# Antibody Fv substitutions against a PemK/MazF family toxin

The target was a type II toxin-antitoxin system PemK/MazF family toxin from unclassified Tychonema.

Target sequence: MTLNSKRGEIWLVQLDPTRGQEIQKTRPAVIISSEMLSSIPMRIIIPVAKWQPKFQNRPFMIPIQRTEENGLDTDSVGNILQIRSVASERFVKCLG

Starting Fv, numbered sequentially along each chain: VH: EVQLVESGGGLIQPGGSLRLSCAASGLTVSSVEMSWVRQAPGKGLEWVSVIYGRGRIFYADSVKGRFTISRDNSKNTLYLQMNSLRAEDTAVYYCARLPPRGLSWGQGTLVTVSS VL: DIQMTQSPSSLSASVGDRVTITCQASQDIDKYLNWYQQKPGKAPKLLIYDASSLYTGVPSRFSGSGSGTDFTFTISSLQPEDIATYYCQQNLTNPTTFGQGTRLEIK

Computed backbone of the complex, before any changes:
């Protein structure tokens, strides 16, 4: 199934295999690249994690508020240190 | 309290068309993820289609090109337009909100496709 | 698509028995698995989400365990009102898919 993810959507993304400190497993991620930029089936994503108090003053942890539309269970953060270009086949489920 | 009420089911010949409705209360259909799930008599559950709050739509391969999910915000109602119906589409059709975002199912409406 | 296979397809047990139903995914779905109860003529009800988390208001005799491809649903002491068909559902991918169901009867 070709799922055609789009900029601004949040998806579950299969991140494995990984190396080092890269976030692994299947995680929510927000798509920041436009699906219209090229015919190449790649997207740039920011992985999403649940908000924690220790993130409050970390500049690379960008708040993402839970909304009815975006598919997040709870208020979250985007970890821009983990920005990654991924193949479209890694997108497994649209969340919002 | 969220309530979902399906209607529009009935008996139809193969090749025919029906439109199912799901009237909602306790939520705003245009803002939330909504799904259609069907269950053939005596069989298991099969996901049919989803519309997300932002308007993205996906279909099961078995219904692509024949079924269309939509919504009417002024009536707070979800729809499933079913065209080119086949005997294997015979099922109870539920509108539902599925985990993690929702936990509501309607009572279902029966569609029977038979000559 | 991820196929979900439940075992057994049906079973009979006595009130008070421990009941176990299994669900196997065709590929690793981590913990993205839900369990539903469906009584005749009714819509399904969610019992367990994320493999092992009990949904609000669900009696504690219901439990779930597992991750990856092998999952187990347990009723610790069967009650008469537990007569139903039980379904697992993987929620890792589009499309979401359900097991074929397990019909539970009381002897």
């Amino acid at each position: 199934m070709t799922l055609n993810s789009k900029r601004g959507e949040i998806w579950l993304v299969q991140l494995d295999p990984t190396r080092g400190q890269e976030i692994q497993k299947t995680r929510p991620a927000v798509i920041i690249s436009s699906e219209m930029l090229s015919s190449i089936p790649m997207r740039i994503i920011i992985p999403v994690a649940k908000w924690q108090p220790k993130f409050q003053n970390r500049p690379f942890m960008i708040p993402i508020q839970r909304t009815e539309e975006n598919g997040l269970d709870t208020d979250s953060v985007g970890n821009i240190l983990q920005i990654r270009s991924v193949a479209s086949e890694r997108f497994v489920k649209c969340l919002g | 309290e969220v309530q979902l009420v399906e209607s529009g089911g009935g008996l139809i010949q193969p090749g025919g068309s029906l439109r199912l409705s799901c009237a909602a209360s306790g939520l705003t259909v245009s803002s939330v993820e909504m799904s259609w799930v069907r269950q053939a008599p005596g069989k298991g559950l099969e996901w049919v289609s989803v519309i997300y709050g932002r308007g993205r739509i996906f279909y099961a391969d078995s219904v692509k090109g024949r079924f269309t999910i939509s919504r009417d915000n002024s009536k707070n109602t979800l729809y499933l337009q079913m065209n080119s119906l086949r005997a294997e589409d015979t099922a109870v059709y539920y509108c539902a909100r599925l985990p993690p975002r929702g936990l509501s199912w309607g009572q279902g409406t029966l569609v029977t496709v038979s000559s | 698509d991820i196929q979900m296979t439940q075992s057994p397809s049906s079973l009979s047990a006595s009130v008070g028995d421990r009941v176990t139903i299994t669900c196997q995914a065709s590929q690793d779905i981590d913990k993205y698995l839900n369990w539903y109860q469906q009584k005749p003529g009714k819509a399904p009800k969610l019992l367990i989400y994320d493999a092992s988390s009990l949904y609000t208001g669900v009696p504690s005799r219901f439990s779930g365990s597992g991750s990856g491809t092998d999952f187990t649903f347990t009723i610790s002491s069967l009650q008469p009102e537990d007569i139903a068909t039980y379904y697992c559902q993987q929620n890792l991918t589009n499309p979401t898919t359900f097991g074929q169901g397990t019909r539970l009867e009381i002897k």

All structures and binding effects described here were computed, and none was confirmed by experiment.

## The target's C-terminal strand and its surroundings

VH S31K/G53D with VL N94Y produced far looser predicted binding than the starting design, which served as the first template. VL N94, in CDR-L3, had lain against target M1 and K93, paired its backbone with that of V92, and hydrogen-bonded to the backbone of C94. VH S31 and G53 had only grazed the target near E69. The mutant could not be placed reliably on the target. A bulky tyrosine may have disturbed the close strand pairing, or the new aspartate may have been repelled by E69, but the three substitutions could not be separated.

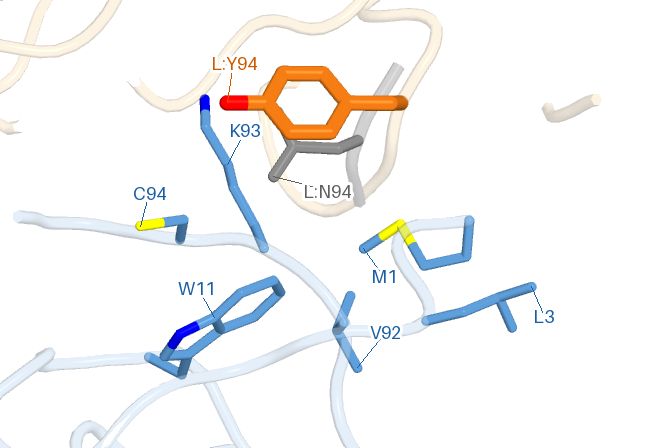
VL N94Y near target M1, V92, K93 and C94, with the old side chain in gray, the new one in orange and target residues in blue. Here and below, any dashes link polar atoms that lie close in one sampled model; a bond that most other predictions lack is treated as absent in the text.

Given VH F58N and VL Y32V/T93N, the Fv was expected to bind far worse. In the template, VH F58 in CDR-H2 covered target L3, W11 and C94, while VL Y32 in CDR-L1 rested on L12. VL T93 lay at the margin of target V92 and K93. Again, no dependable complex emerged. Removing two aromatic rings from hydrophobic surfaces was a plausible cause, although no single substitution could be blamed.

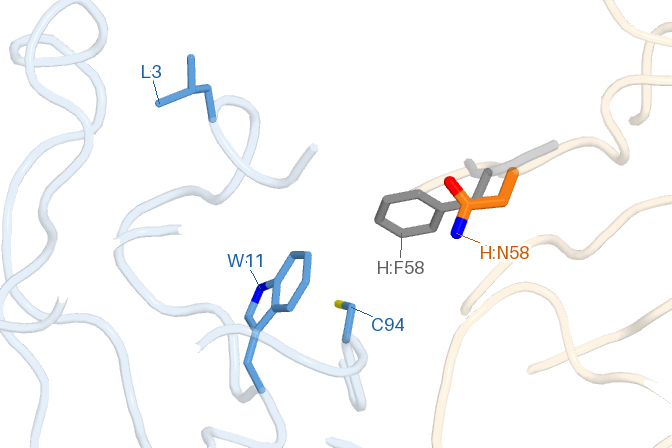
VH F58N beside target L3, W11 and C94.

## CDR-H1 and CDR-H3 at the R66–D73 loop

VH S31R/P99R/R101T: predicted binding rose relative to the template. Where S31 in CDR-H1 had scarcely reached target E68 and E69, R31 lay along both and formed a salt bridge with E69. In CDR-H3, P99 had made no steady contact, whereas R99 met target G71. R101 had hydrogen-bonded to the backbones of target T67, E68 and L72, but it also sat close to the like-charged R66. T101 gave up those bonds and settled against D73.

Elsewhere, VH R97 gained a salt bridge with target E68 while itself approaching R66, and VH R56 shifted away from target K6 toward C94. The redistributed positive charge probably suited this largely acidic loop, though the gain belonged to the combination. This mutant became the template.

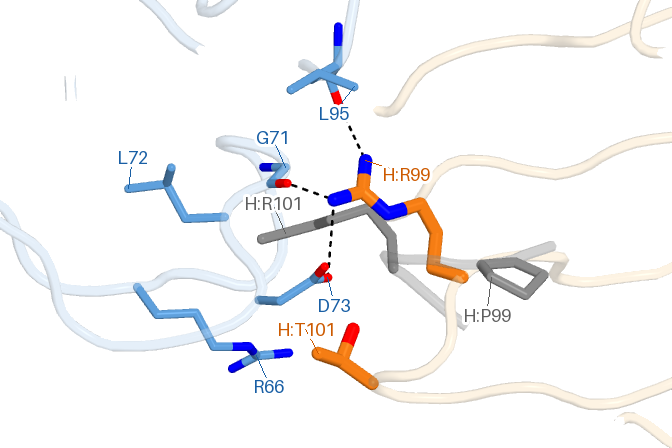
VH R101T and P99R near target R66, G71, L72 and D73, with the old binder superposed on the new pose.

When VH R99Y was applied, the predicted association with the target weakened. Tyrosine kept the contact with target G71 and added a hydrogen bond to the backbone of L95, while VH R56 lost touch with C94. The added bond evidently did not make up for the arginine, perhaps because a neutral ring offered no charge complementarity to the acidic loop.

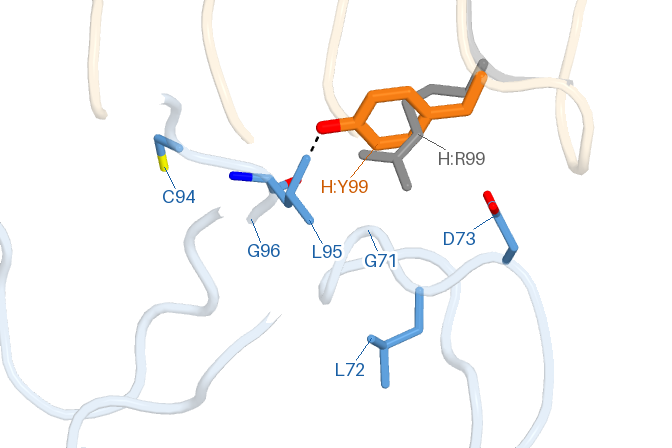
VH R99Y near target G71, D73 and L95.

The predicted effect of VH R31S/R99G/T101L, judged against the template, was a large reduction in binding. The mutant lacked the side chains that had engaged target E68, E69 and G71, and it placed a larger, nonpolar leucine where threonine had met D73. Its position on the target was too uncertain for new contacts to be assigned. Loss of positive charge or a more flexible CDR-H3 could each have contributed.

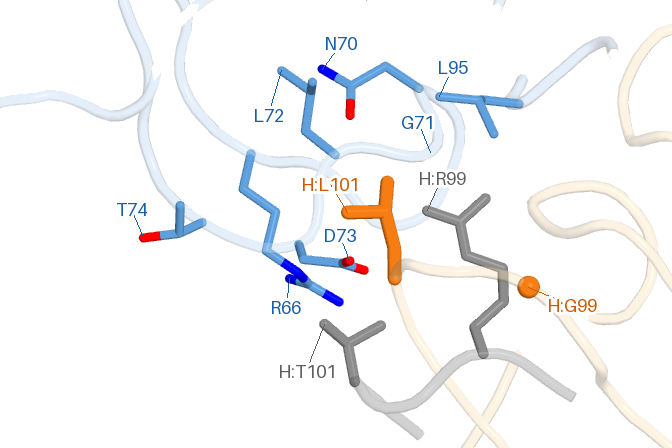
VH T101L and R99G near target R66, G71, L72 and D73, with the mutant superposed on the template's pose.

VH R99E, compared with the template, gave looser predicted binding. In place of the arginine's steady contact with target G71, the glutamate only brushed R66, G71, L72 and D73. VH R97 lost its salt bridge with target E68 and VH R56 left C94, although VH R31 picked up E68 and a backbone hydrogen bond with E69, and VH Y52 reached G96. An added negative charge beside the acidic loop was a likely liability.

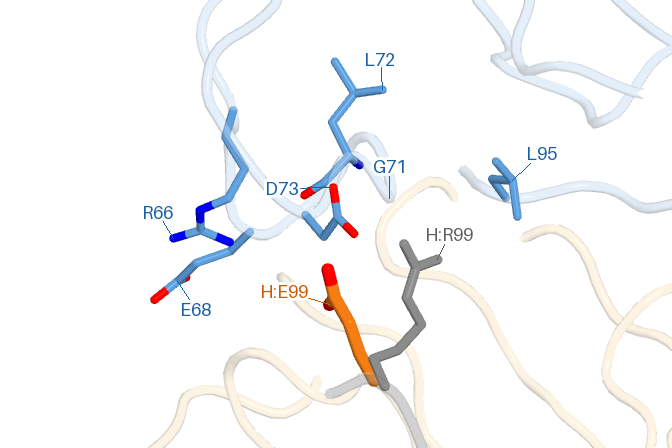
VH R99E among target R66, E68, G71, L72 and D73.

With VH R99T, the Fv was predicted to bind the target far worse. The short, branched threonine lost the contact with target G71 and found no lasting replacement. Because this neutral residue fared worse than glutamate, charge alone could not explain the preferences at this position. Reach probably mattered as well, and arginine supplied both length and a positive tip.

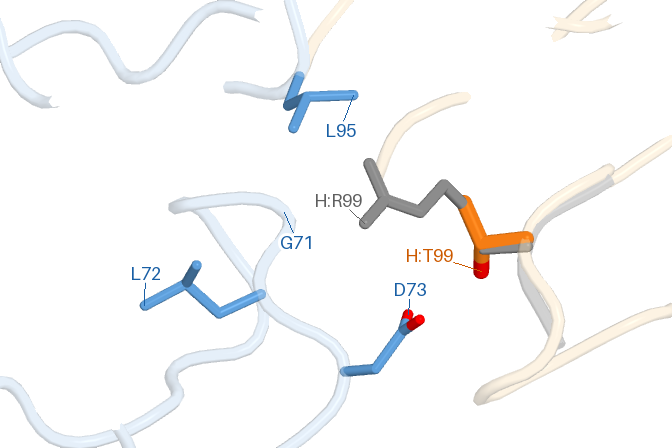
VH R99T near target G71, L72 and D73.

VH R31F: predicted binding stayed about level with the template. Phenylalanine made only glancing contact with target E68 and E69, and the salt bridge with E69 disappeared. That bridge therefore seemed dispensable, possibly because charge pairs exposed to water often contribute little. The result also suggested that the earlier triple mutant owed its gain more to its CDR-H3 substitutions. R31 was retained.

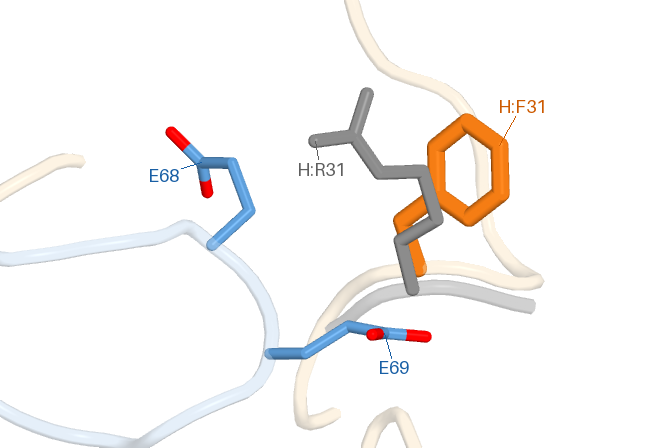
VH R31F beside target E68 and E69.

## CDR-H2 near E9 and CDR-H3 near R66 and D73

On introduction of VH R56V, modelled binding weakened sharply. In the template, this CDR-H2 arginine hydrogen-bonded to the backbones of target L3 and N4, formed a salt bridge with E9, and lay across W11 and C94. No credible arrangement of the complex was obtained with valine. Its short hydrocarbon side chain could provide neither the charge nor the hydrogen bonds, which suggested that this position was an anchor.

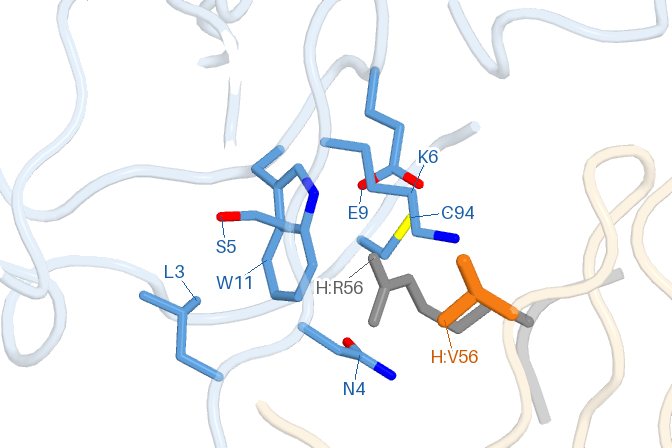
VH R56V near target L3, N4, E9, W11 and C94.

The effect of VH P100D on computed binding was a reduction. The CDR-H3 proline had made only light contact with target D73, and the aspartate brought a like charge close to that residue. As with R99E, the salt bridge to target E68 passed from VH R97 to VH R31. VH R56 also left target C94 and approached the positively charged K6. Repulsion from D73 was the simplest explanation, although losing the proline's rigidity may have played a part.

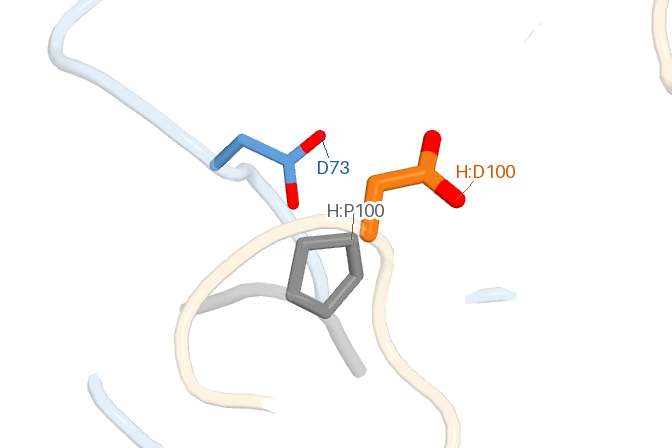
VH P100D beside target D73.

VH R56K produced tighter predicted binding than the template. Lysine preserved the salt bridge with target E9, the hydrogen bond to the N4 backbone and the contact with C94, while giving up the arginine's interactions with L3 and W11. The contacts alone did not explain the gain. Taken with R56V, it implied that the site favored a long, positively charged side chain, and the slimmer lysine may have fitted more easily. K56 was carried forward in the new template.

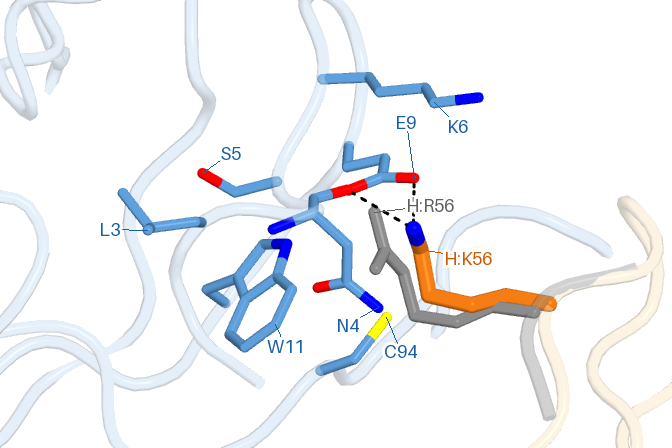
VH R56K near target L3, N4, E9, W11 and C94.

Given VH R54H, the Fv was expected to bind essentially no differently. This CDR-H2 arginine had hydrogen-bonded to the backbone of target G8, whereas histidine leaned against E9 and G96. VH K56 gained contact with target W11, and VH R97 lost its salt bridge with E68. The gains and losses appeared to balance, and the template kept R54.

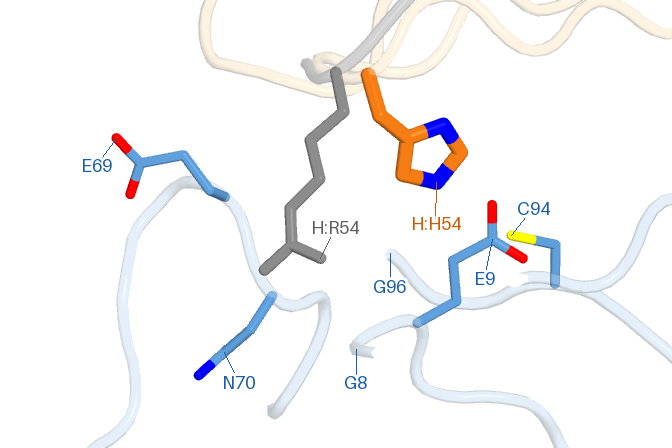
VH R54H near target G8, E9 and G96.

VH G102N: predicted binding was roughly flat against the template. The CDR-H3 glycine had no persistent target contact, and asparagine only skimmed target R66 and E68. New contacts between VH K56 and target W11, and between VL D30 and target K25, brought no evident benefit. Position 102 seemed to lie at the rim of the interface, and the substitution was not adopted.

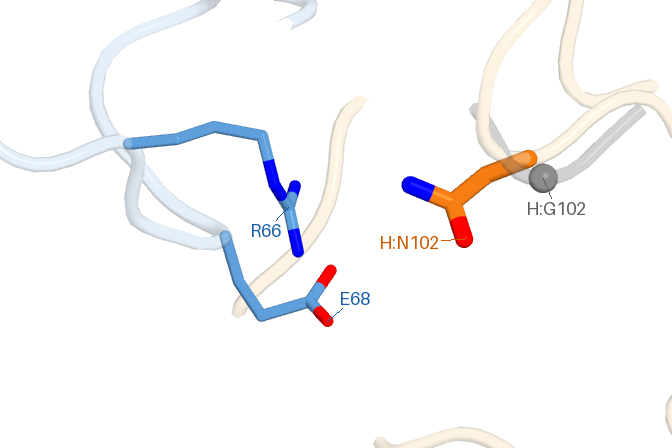
VH G102N near target R66 and E68.

## CDR-H2 aromatic residues at C94

When VH F58W was applied, the predicted strength of binding remained much the same. Phenylalanine contacted target C94 in this template, and the larger indole extended to W11 as well. Meanwhile, VH R99 lost a salt bridge that it had by then formed with target D73. The hydrophobic patch apparently accommodated either ring, with no net reward for the extra surface, so F58 stayed.

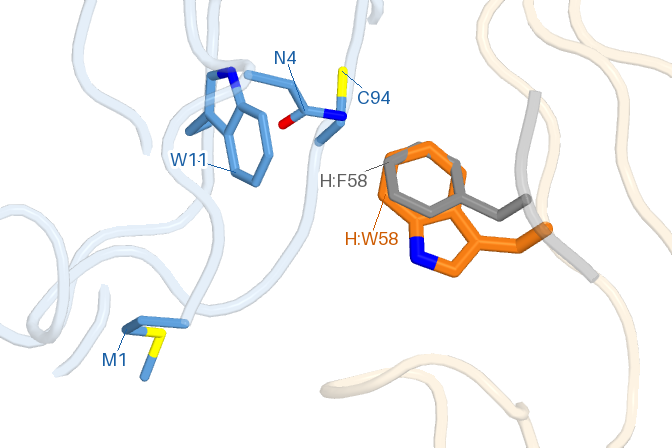
VH F58W beside target W11 and C94.

The predicted effect of VH Y52H on binding, judged against the template, was an improvement. Tyrosine had spanned target C94, L95 and G96 and hydrogen-bonded to the backbone of C94. Histidine stayed against C94 and L95 but bonded to the L95 backbone instead, and neighboring VH R54 gained contact with target N70. The smaller polar ring may have matched the edge of this strand more closely and allowed CDR-H2 to settle. The substitution was kept.

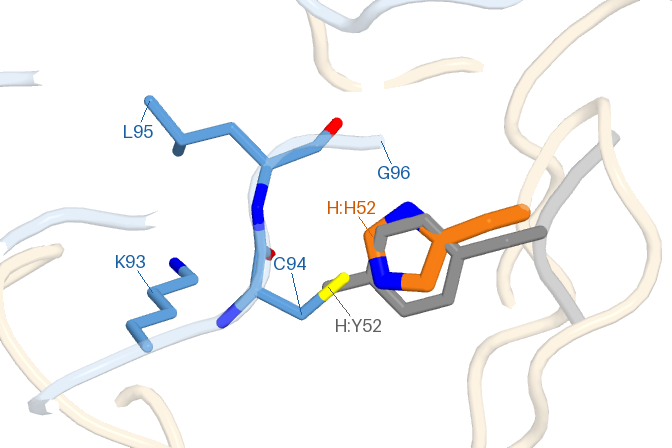
VH Y52H along target K93, C94, L95 and G96.

## The complete interface

The best design carried VH S31R/Y52H/R56K/P99R/R101T with an unchanged VL. It was predicted to bind far better than the starting Fv, and its interface was modelled with moderate confidence.

Final sequence: VH: EVQLVESGGGLIQPGGSLRLSCAASGLTVSRVEMSWVRQAPGKGLEWVSVIHGRGKIFYADSVKGRFTISRDNSKNTLYLQMNSLRAEDTAVYYCARLRPTGLSWGQGTLVTVSS VL: DIQMTQSPSSLSASVGDRVTITCQASQDIDKYLNWYQQKPGKAPKLLIYDASSLYTGVPSRFSGSGSGTDFTFTISSLQPEDIATYYCQQNLTNPTTFGQGTRLEIK

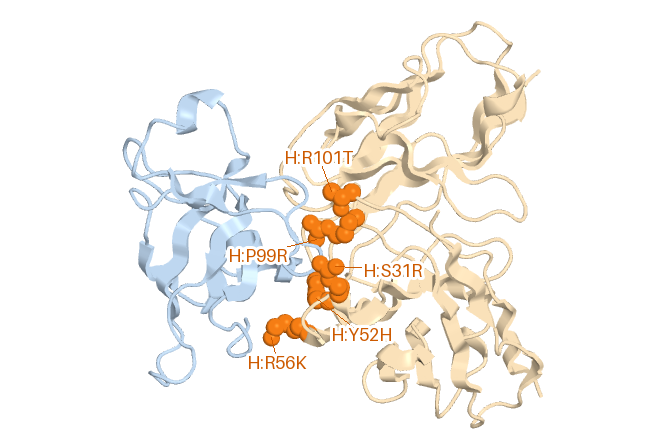
The final complex, with the target in pale blue, the Fv in pale orange and side chains that differ from the start as orange spheres.

At the target's C-terminal strand, the predictions favored a compact, hydrogen-bonding ring at VH 52 against C94 and L95, and accepted either phenylalanine or tryptophan at VH 58. Beside target N4 and E9, they favored a long, positive side chain at VH 56, with lysine ahead of arginine. VL Y32, N91, L92 and N94 completed the interface around target L12, T26, V92 and K93. These residues were never varied alone, so their individual importance remained open.

At the R66–D73 loop, the predictions favored arginine at VH 99, which in the final model hydrogen-bonded to the backbone of target G71 and formed a salt bridge with D73. It was accompanied by VH R97 pairing with E68, and by VH P100 and T101 resting against D73. VH 31, 54 and 102 each tolerated the single substitution tested there. The changes most clearly disfavored were acidic residues at VH 99 or 100, tyrosine at VH 99, and short, uncharged side chains at VH 56 or 99.